Mutations in a nanobody designed against a STAS domain-containing protein

The starting design was a nanobody (VHH) modelled against a largely helical surface of a STAS domain-containing protein from Kitasatospora albolonga. No design was made or assayed; all structures and binding effects were computed.

Target sequence: MDTPHITPHPDGWIEPVQLKITTYGTADGAVVVHLAGEISLDEGPNLQDTLAQALEPVLRCLIVDMAEVFFCDSAGLNALLNTRTATTTAGVDLVLTGVGERITRLFWATGTAEVFTVIATVQEALDRPGDGSTP

Starting nanobody sequence: QVQLQESGGGLVQAGGSLRLSCAASGTGSNVLFTGWYRQAPGKEREFVATIFRGGGTRYADSVKGRFTISRDNAKNTVYLQMNSLKPEDTAVYYCAVVEWSPTVDVYWGQGTQVTVSS

Co-folded model of the target and the binder:
């Protein structure tokens, strides 16, 4: 399955851009998972596994930073939906940040736009109370 | 096929203790966490405690210091030790196992009644 994010190989082969995942915790008990690249069929299970492991130290919320994510297919969406199931069951907030227009359209096209809490930036997500910030 | 069997519920006086057990069968190697939840009549089911595969635990504020979640991997069983019980702890207690790969699946037990008399 070809993707729009391809890193040329020196011998003329075309390889997909690898998803890079970086995880860090905050003093307030949030865990931030920063994603860079593309979330494709092969990366969906890896992303899900990484998010599952990141959930264990979370005390307040799990933040998935998608500001550098260029592409997300149905496998990537399923990984996020599965993560939402795990976080809801664990009593932990899940927040997506930096979701670009292409991925926002995917959420709307699949009927999942209202499923996720989406915030513009990681800092804004860290500044929110754990219950969604509405008075 | 994951199956969960809760046991250990019953009637106890305030200040007493109970130990709940959640014996699991049919789980694969991909259990992410096991949790305890409770539902009082007319109320929504609420989180009580979880234990993750790596041993991390989390508790609701209302039970911290009184309840302890633990696991016996040889018996594939998760326990909830409930001390200093209060009438407001009265509820049906449910365990849930969350597995991952290729999907995240949540399996619930049938529940066990805990009644704390004043």

Residues were numbered sequentially along each chain, without an antibody numbering scheme. On one side of the site, binder Leu32 (CDR1) lay against target Ala52, and binder Phe52 (CDR2) against target Leu55 and Glu56. That glutamate also hydrogen-bonded to the backbone of binder Gly54, Gly55 and Gly56. In CDR3, Trp100 rested on target Asp49, and the Pro102 backbone bonded to target Gln48. On the other side, binder Phe33 covered target Thr89 and Ala90, while binder Val104 met target Asn82, Thr85 and Ala86. Binder Tyr37, Val98 and Val106 gathered around target Thr89, with Tyr37 bonding to its backbone.

Round 1. F52N greatly diminished predicted target binding. The aromatic ring in CDR2 had rested against target Leu55 and Glu56, and the mutant could not be placed reliably on the target. The smaller, polar asparagine probably could not replace the nonpolar surface that had covered the leucine.

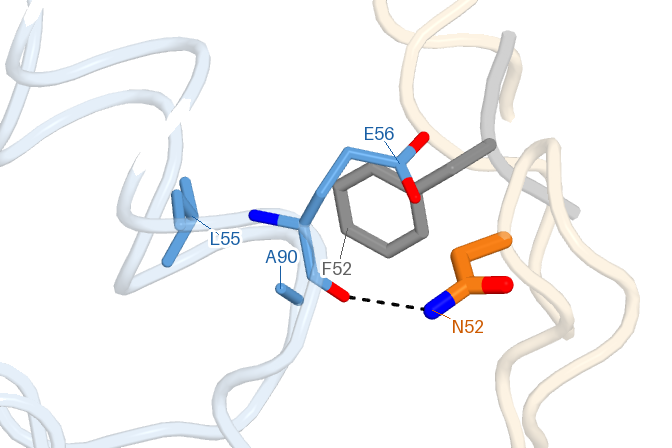
F52N is shown with the old side chain in gray, the new one in orange, and target Leu55, Glu56 and Ala90 in blue. Only one of the repeated predictions is pictured each time, with dashes for its possible hydrogen bonds; the description keeps to bonds found in a majority of the models.

Round 2. With G55V/R58Y, the binder's modelled hold on the target loosened sharply. In CDR2, the Gly55 backbone had bonded to target Glu56, and Arg58 had grazed target Val58, Leu59, Ala90 and Val92. No dependable binding geometry remained. A branched valine may have strained the glycine-rich turn, or the rigid tyrosine ring may have fitted poorly; their effects were not separated.

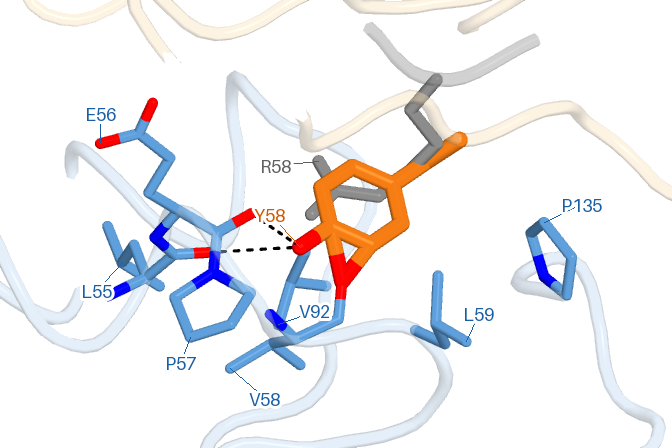
R58Y is shown with target residues including Val58, Leu59 and Val92.

Round 3. R58I/T103I made the binder far inferior to the best design so far in predicted binding. Binder Arg58 had only brushed the target around Leu59 and Ala90, as Thr103 in CDR3 had brushed target Gln48 and Asn82, yet the mutant's placement became uncertain. Both mutations exchanged polar groups for hydrocarbon, but such faint contacts did not explain so large a loss.

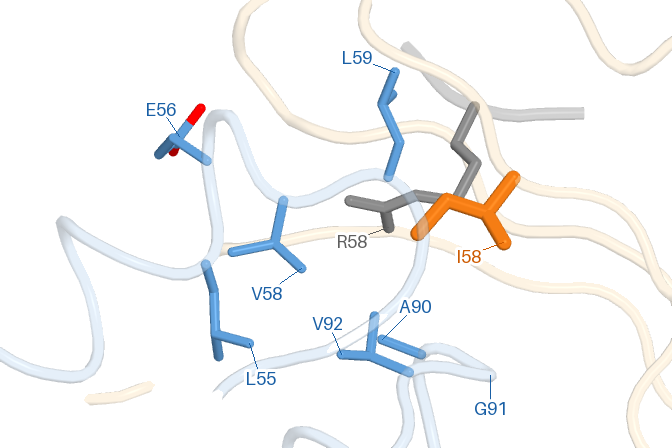
R58I appears with target residues including Val58, Leu59, Ala90 and Val92.

Round 4. The T57I mutant was expected to bind about as well as the best design so far. Neither threonine nor isoleucine made a lasting target contact from this CDR2 position, which probably explained the tolerance. Neighbouring Arg58 gained a hydrogen bond to the backbone of target Leu59 without evident benefit, and the mutation was not kept.

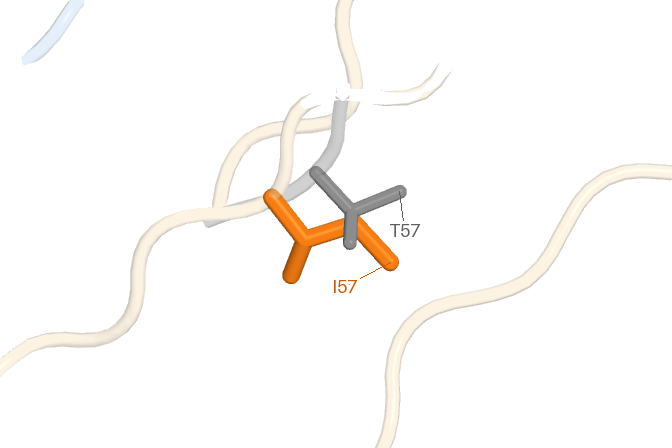
T57I is shown with no target residue close enough to be drawn.

Round 5. W100S roughly preserved predicted target binding. The CDR3 tryptophan had leaned on target Asp49, whereas serine bonded through its backbone to target Gln48. An indole against a charged carboxylate may have contributed little, or the new bond may have offset its loss. Trp100 was retained.

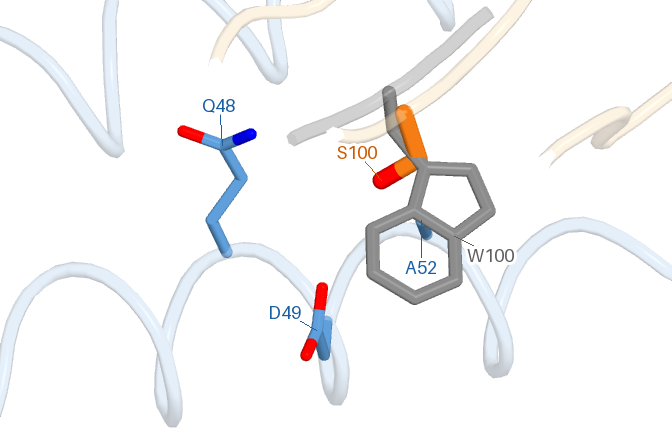
W100S is drawn beside target Gln48, Asp49 and Ala52.

Round 6. With E99L/S101T, the computed hold on the target loosened. CDR3 position 99 had no persistent target contact before or after. Binder Ser101 had skimmed target Gln48; in the mutant, the Thr101 backbone bonded to it and the Pro102 backbone to target Asn82. However, binder Val104 lost its packing against target Thr85, and binder Val106 against target Thr89. The loop had apparently shifted, giving up more than the new bonds supplied.

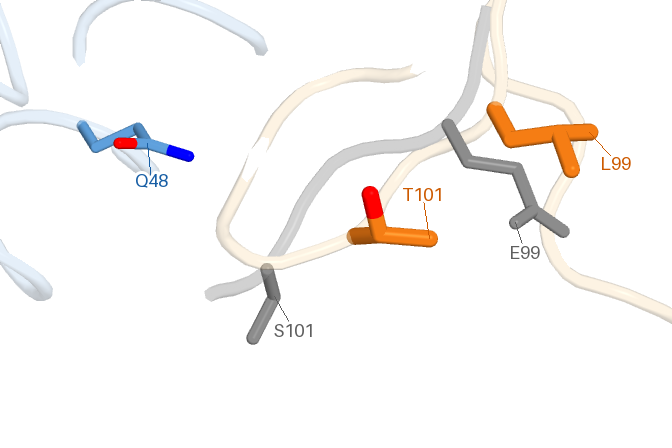
E99L/S101T is shown with target Gln48.

Round 7. In predicted binding, F33W left the binder far behind the best design so far. Phe33 in CDR1 had fitted against target Thr89 and Ala90, and the tryptophan variant had no well-defined position on the target. Aromatic character alone seemed insufficient, perhaps because the larger indole could not fit so close to the helix.

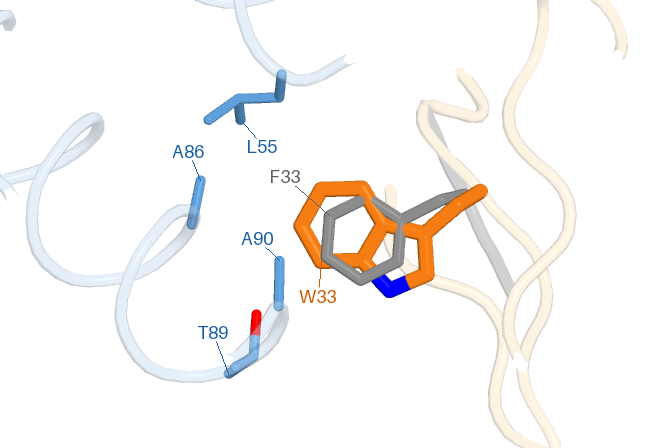
F33W appears with target Leu55, Ala86, Thr89 and Ala90.

Round 8. The V104N mutant was expected to bind much less avidly than the best design so far. The CDR3 valine had nestled against target Asn82, Thr85 and Ala86, and no convincing complex emerged without it. Asparagine is similar in size but polar, so burying its amide against the target's methyl groups probably carried an uncompensated cost in shedding water.

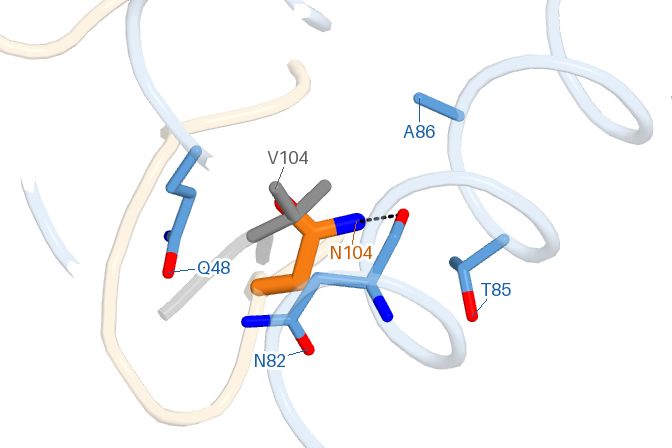
V104N is drawn with target Gln48, Asn82, Thr85 and Ala86.

Round 9. G54I/V106S severely diminished modelled target binding. The backbone of binder Gly54 had bonded to target Glu56, and binder Val106 had touched target Thr89; the mutant's orientation was unresolved. Isoleucine could have restricted the CDR2 turn while serine removed nonpolar surface from CDR3, but neither could be blamed individually.

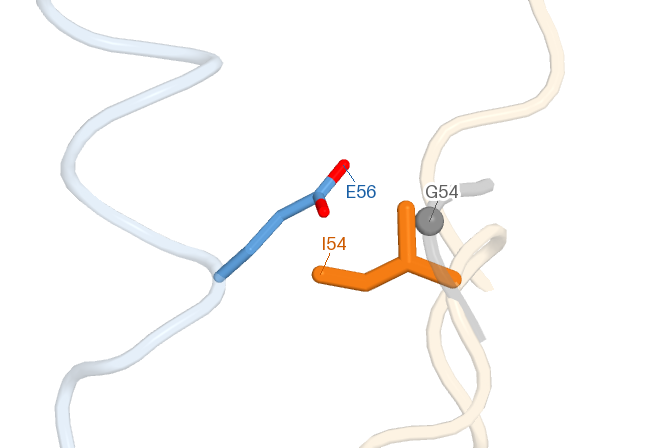
G54I is shown beside target Glu56.

Round 10. With F52L, the predicted hold on the target weakened. The contacts of binder Phe52 with target Leu55 and Glu56 gave way to an uncertain arrangement. The penalty was smaller than with asparagine, suggesting that hydrophobicity helped here but that leucine could not fully replace a broad, flat ring.

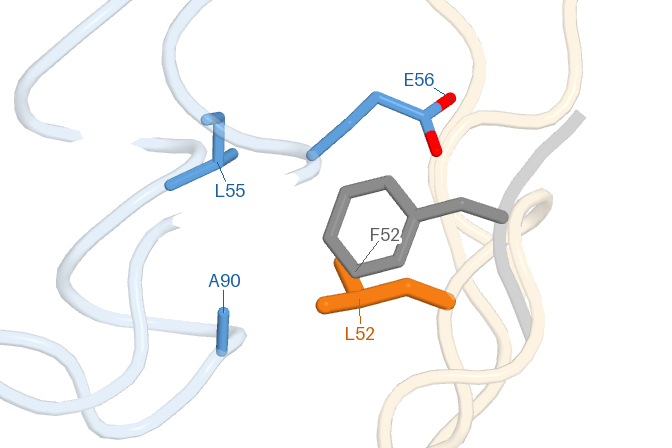
F52L appears with target Leu55, Glu56 and Ala90.

Round 11. L32M/F33T made the binder markedly inferior to the best design so far in computed binding. In CDR1, Leu32 had contacted target Ala52, and Phe33 had contacted target Thr89 and Ala90. The mutant could not be positioned with confidence. Shrinking the ring to threonine plausibly left a gap, although the flexible methionine may also have contributed.

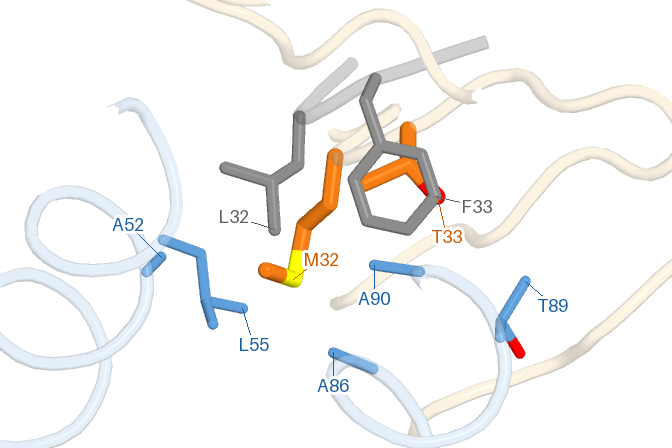
L32M/F33T is shown with target Ala52, Leu55, Ala86, Thr89 and Ala90.

Round 12. The R53H/R58Y mutant was predicted to bind far less avidly than the best design so far, still the starting nanobody. Binder Arg53 had lightly touched target Glu56, and binder Arg58 the target loops around Leu59 and Val92. No reliable complex was obtained. Loss of positive charge near the glutamate may have mattered. Every replacement of Arg58 had now fared poorly, but always alongside another mutation.

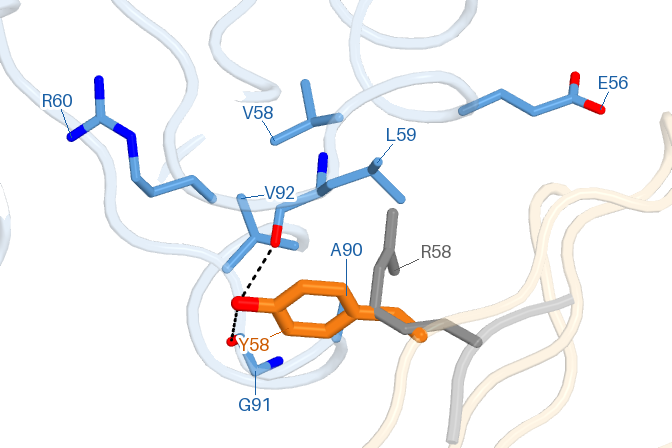
R58Y is drawn with target residues including Glu56, Val58, Leu59 and Val92.

Round 13. L32R/G56N enhanced predicted target binding. Binder Arg32 kept the leucine's contact with target Ala52 and added a salt bridge to target Asp49, as suits a long aliphatic stem with a charged tip. Whereas binder Gly56 had used its own backbone to bond to target Glu56, Asn56 bonded to the glutamate's backbone. Binder Arg58 gained a bond to the target Leu59 backbone, binder Trp100 moved from target Asp49 onto Leu51 and Thr83, and binder Val106 lost its packing against target Thr89. The salt bridge was a plausible contributor, though neither mutation was examined alone. Both were carried forward.

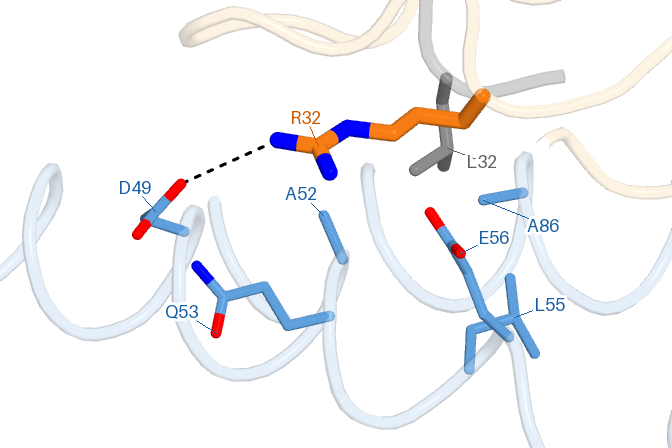
L32R is shown with target residues including Asp49, Ala52 and Gln53.

Round 14. With P102N added, the modelled hold on the target tightened. In the L32R/G56N design, binder Pro102 had only grazed target Gln48, whereas the Asn102 backbone bonded to target Gln48 and Asn82. Binder Trp100 also gained a bond to Gln48, while the binder Val104 backbone lost one to Asn82. Replacing proline frees a backbone NH and relaxes the chain, which may have let CDR3 settle more favorably. The mutation was kept, making L32R/G56N/P102N the best design so far.

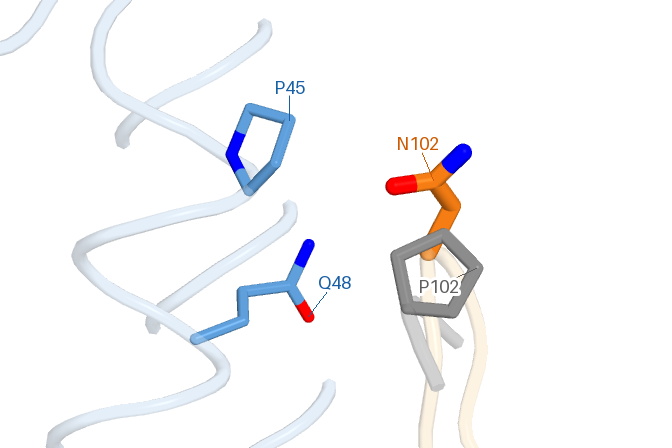
P102N appears with target Pro45 and Gln48.

Round 15. In predicted binding, F33D/N102Q was far inferior to the best design so far. The nanobody sat differently on the target. Binder Phe33 had covered target Ala86, Thr89 and Ala90, but Asp33 merely skimmed target Val58. Binder Gln102 made no stable contact in place of the bonds to target Gln48 and Asn82. A carboxylate would suit the largely nonpolar patch poorly, though the glutamine's share of the loss was unknown.

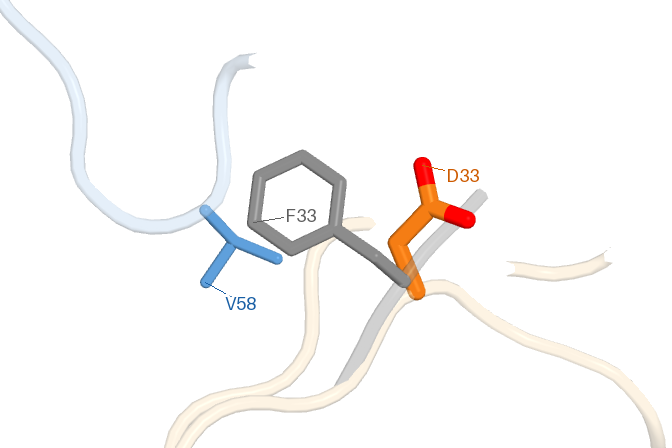
F33D is shown with target Val58, the old binder being laid onto the new pose.

Round 16. The T50S/N56I mutant was expected to bind less avidly than the best design so far. In CDR2, Thr50 had pressed against target Ala90, which serine, lacking the methyl group, scarcely reached. Binder Ile56 lay against target Glu56 and Pro57 but lost the asparagine's hydrogen bond to the Glu56 backbone. Either loss could have outweighed the added nonpolar contact.

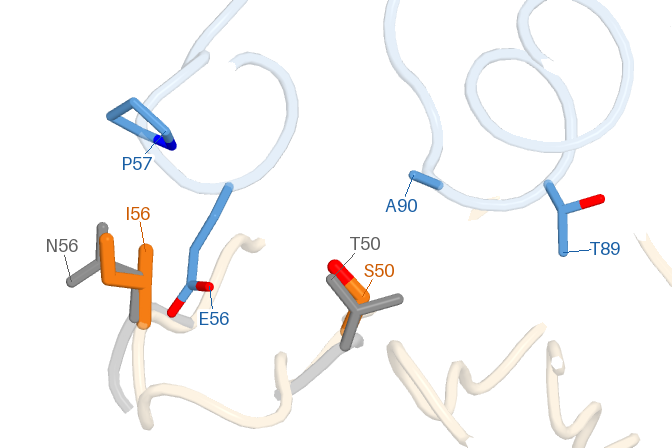
T50S/N56I is drawn with target Glu56, Pro57, Thr89 and Ala90.

Round 17. R32E greatly diminished computed target binding. Binder Arg32 had paired with target Asp49 and lain across target Ala52, and the mutant found no trustworthy placement. Because neutral leucine had supported the starting complex, repulsion between the glutamate and Asp49 probably added to the loss of the salt bridge.

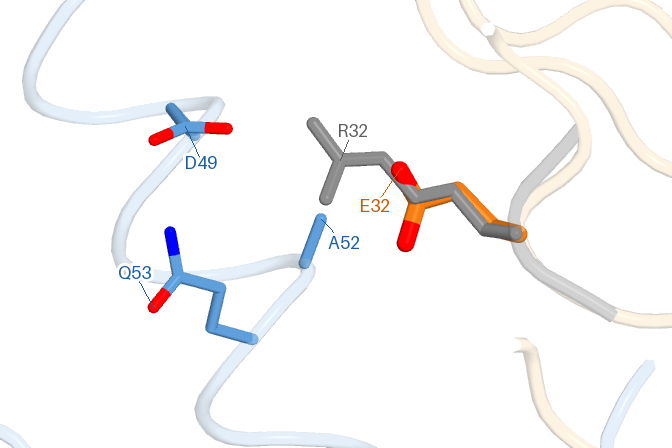
R32E, laid onto the earlier design's pose, is shown with target Asp49, Ala52 and Gln53.

Round 18. With F52V/G54I, the predicted hold on the target loosened greatly. Binder Val52 still met target Glu56 but no longer covered target Leu55. Binder Ile54 rested against the glutamate without the glycine's backbone hydrogen bond, and binder Asn56 lost its packing there. These changes agreed with a need for a large ring and a compact CDR2 turn, without separating the two.

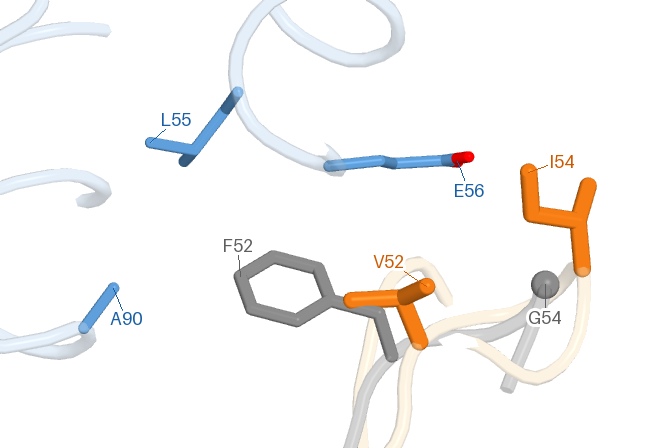
F52V/G54I appears with target Leu55, Glu56 and Ala90.

The best design overall was L32R/G56N/P102N. It was predicted to bind far better than the starting nanobody, and its interface was modelled with confidence.

Final nanobody sequence: QVQLQESGGGLVQAGGSLRLSCAASGTGSNVRFTGWYRQAPGKEREFVATIFRGGNTRYADSVKGRFTISRDNAKNTVYLQMNSLKPEDTAVYYCAVVEWSNTVDVYWGQGTQVTVSS

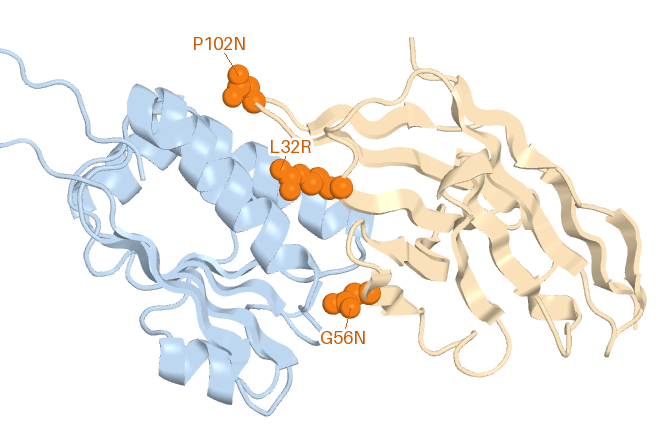
The whole final complex is shown with the target in pale blue, the binder in pale orange, and the side chains that differ from the start as orange spheres.

Overall, the predictions favored a closely fitted nonpolar center. Binder Phe33 covered target Ala86, Thr89 and Ala90, binder Phe52 covered target Leu55 and Glu56, and the compact, hydrophobic binder Val104 met target Asn82, Thr85 and Ala86. Binder Tyr37, Phe47, Thr50 and Val98 completed the packing around target Thr89 to Gly91, although none was mutated alone. Binder Trp100 was replaceable at the start but was not re-examined after it settled against target Leu51 and Thr83.

Around that center, the favored binder had a positively charged Arg32 facing target Asp49, Gly54 and Gly55 followed by a hydrogen-bonding Asn56 at target Glu56, and Arg58 bonding to the target backbone at Val58, Leu59, Ala90 and Gly91. Much of that evidence came from paired mutations, whereas the preference for asparagine over proline at binder position 102 was isolated. The predictions argued against negative charge at binder position 32, a larger ring at 33, smaller side chains at 52 and a polar amide at 104 and, less certainly, against small polar residues at 33, branched residues in the CDR2 turn and removal of Arg58.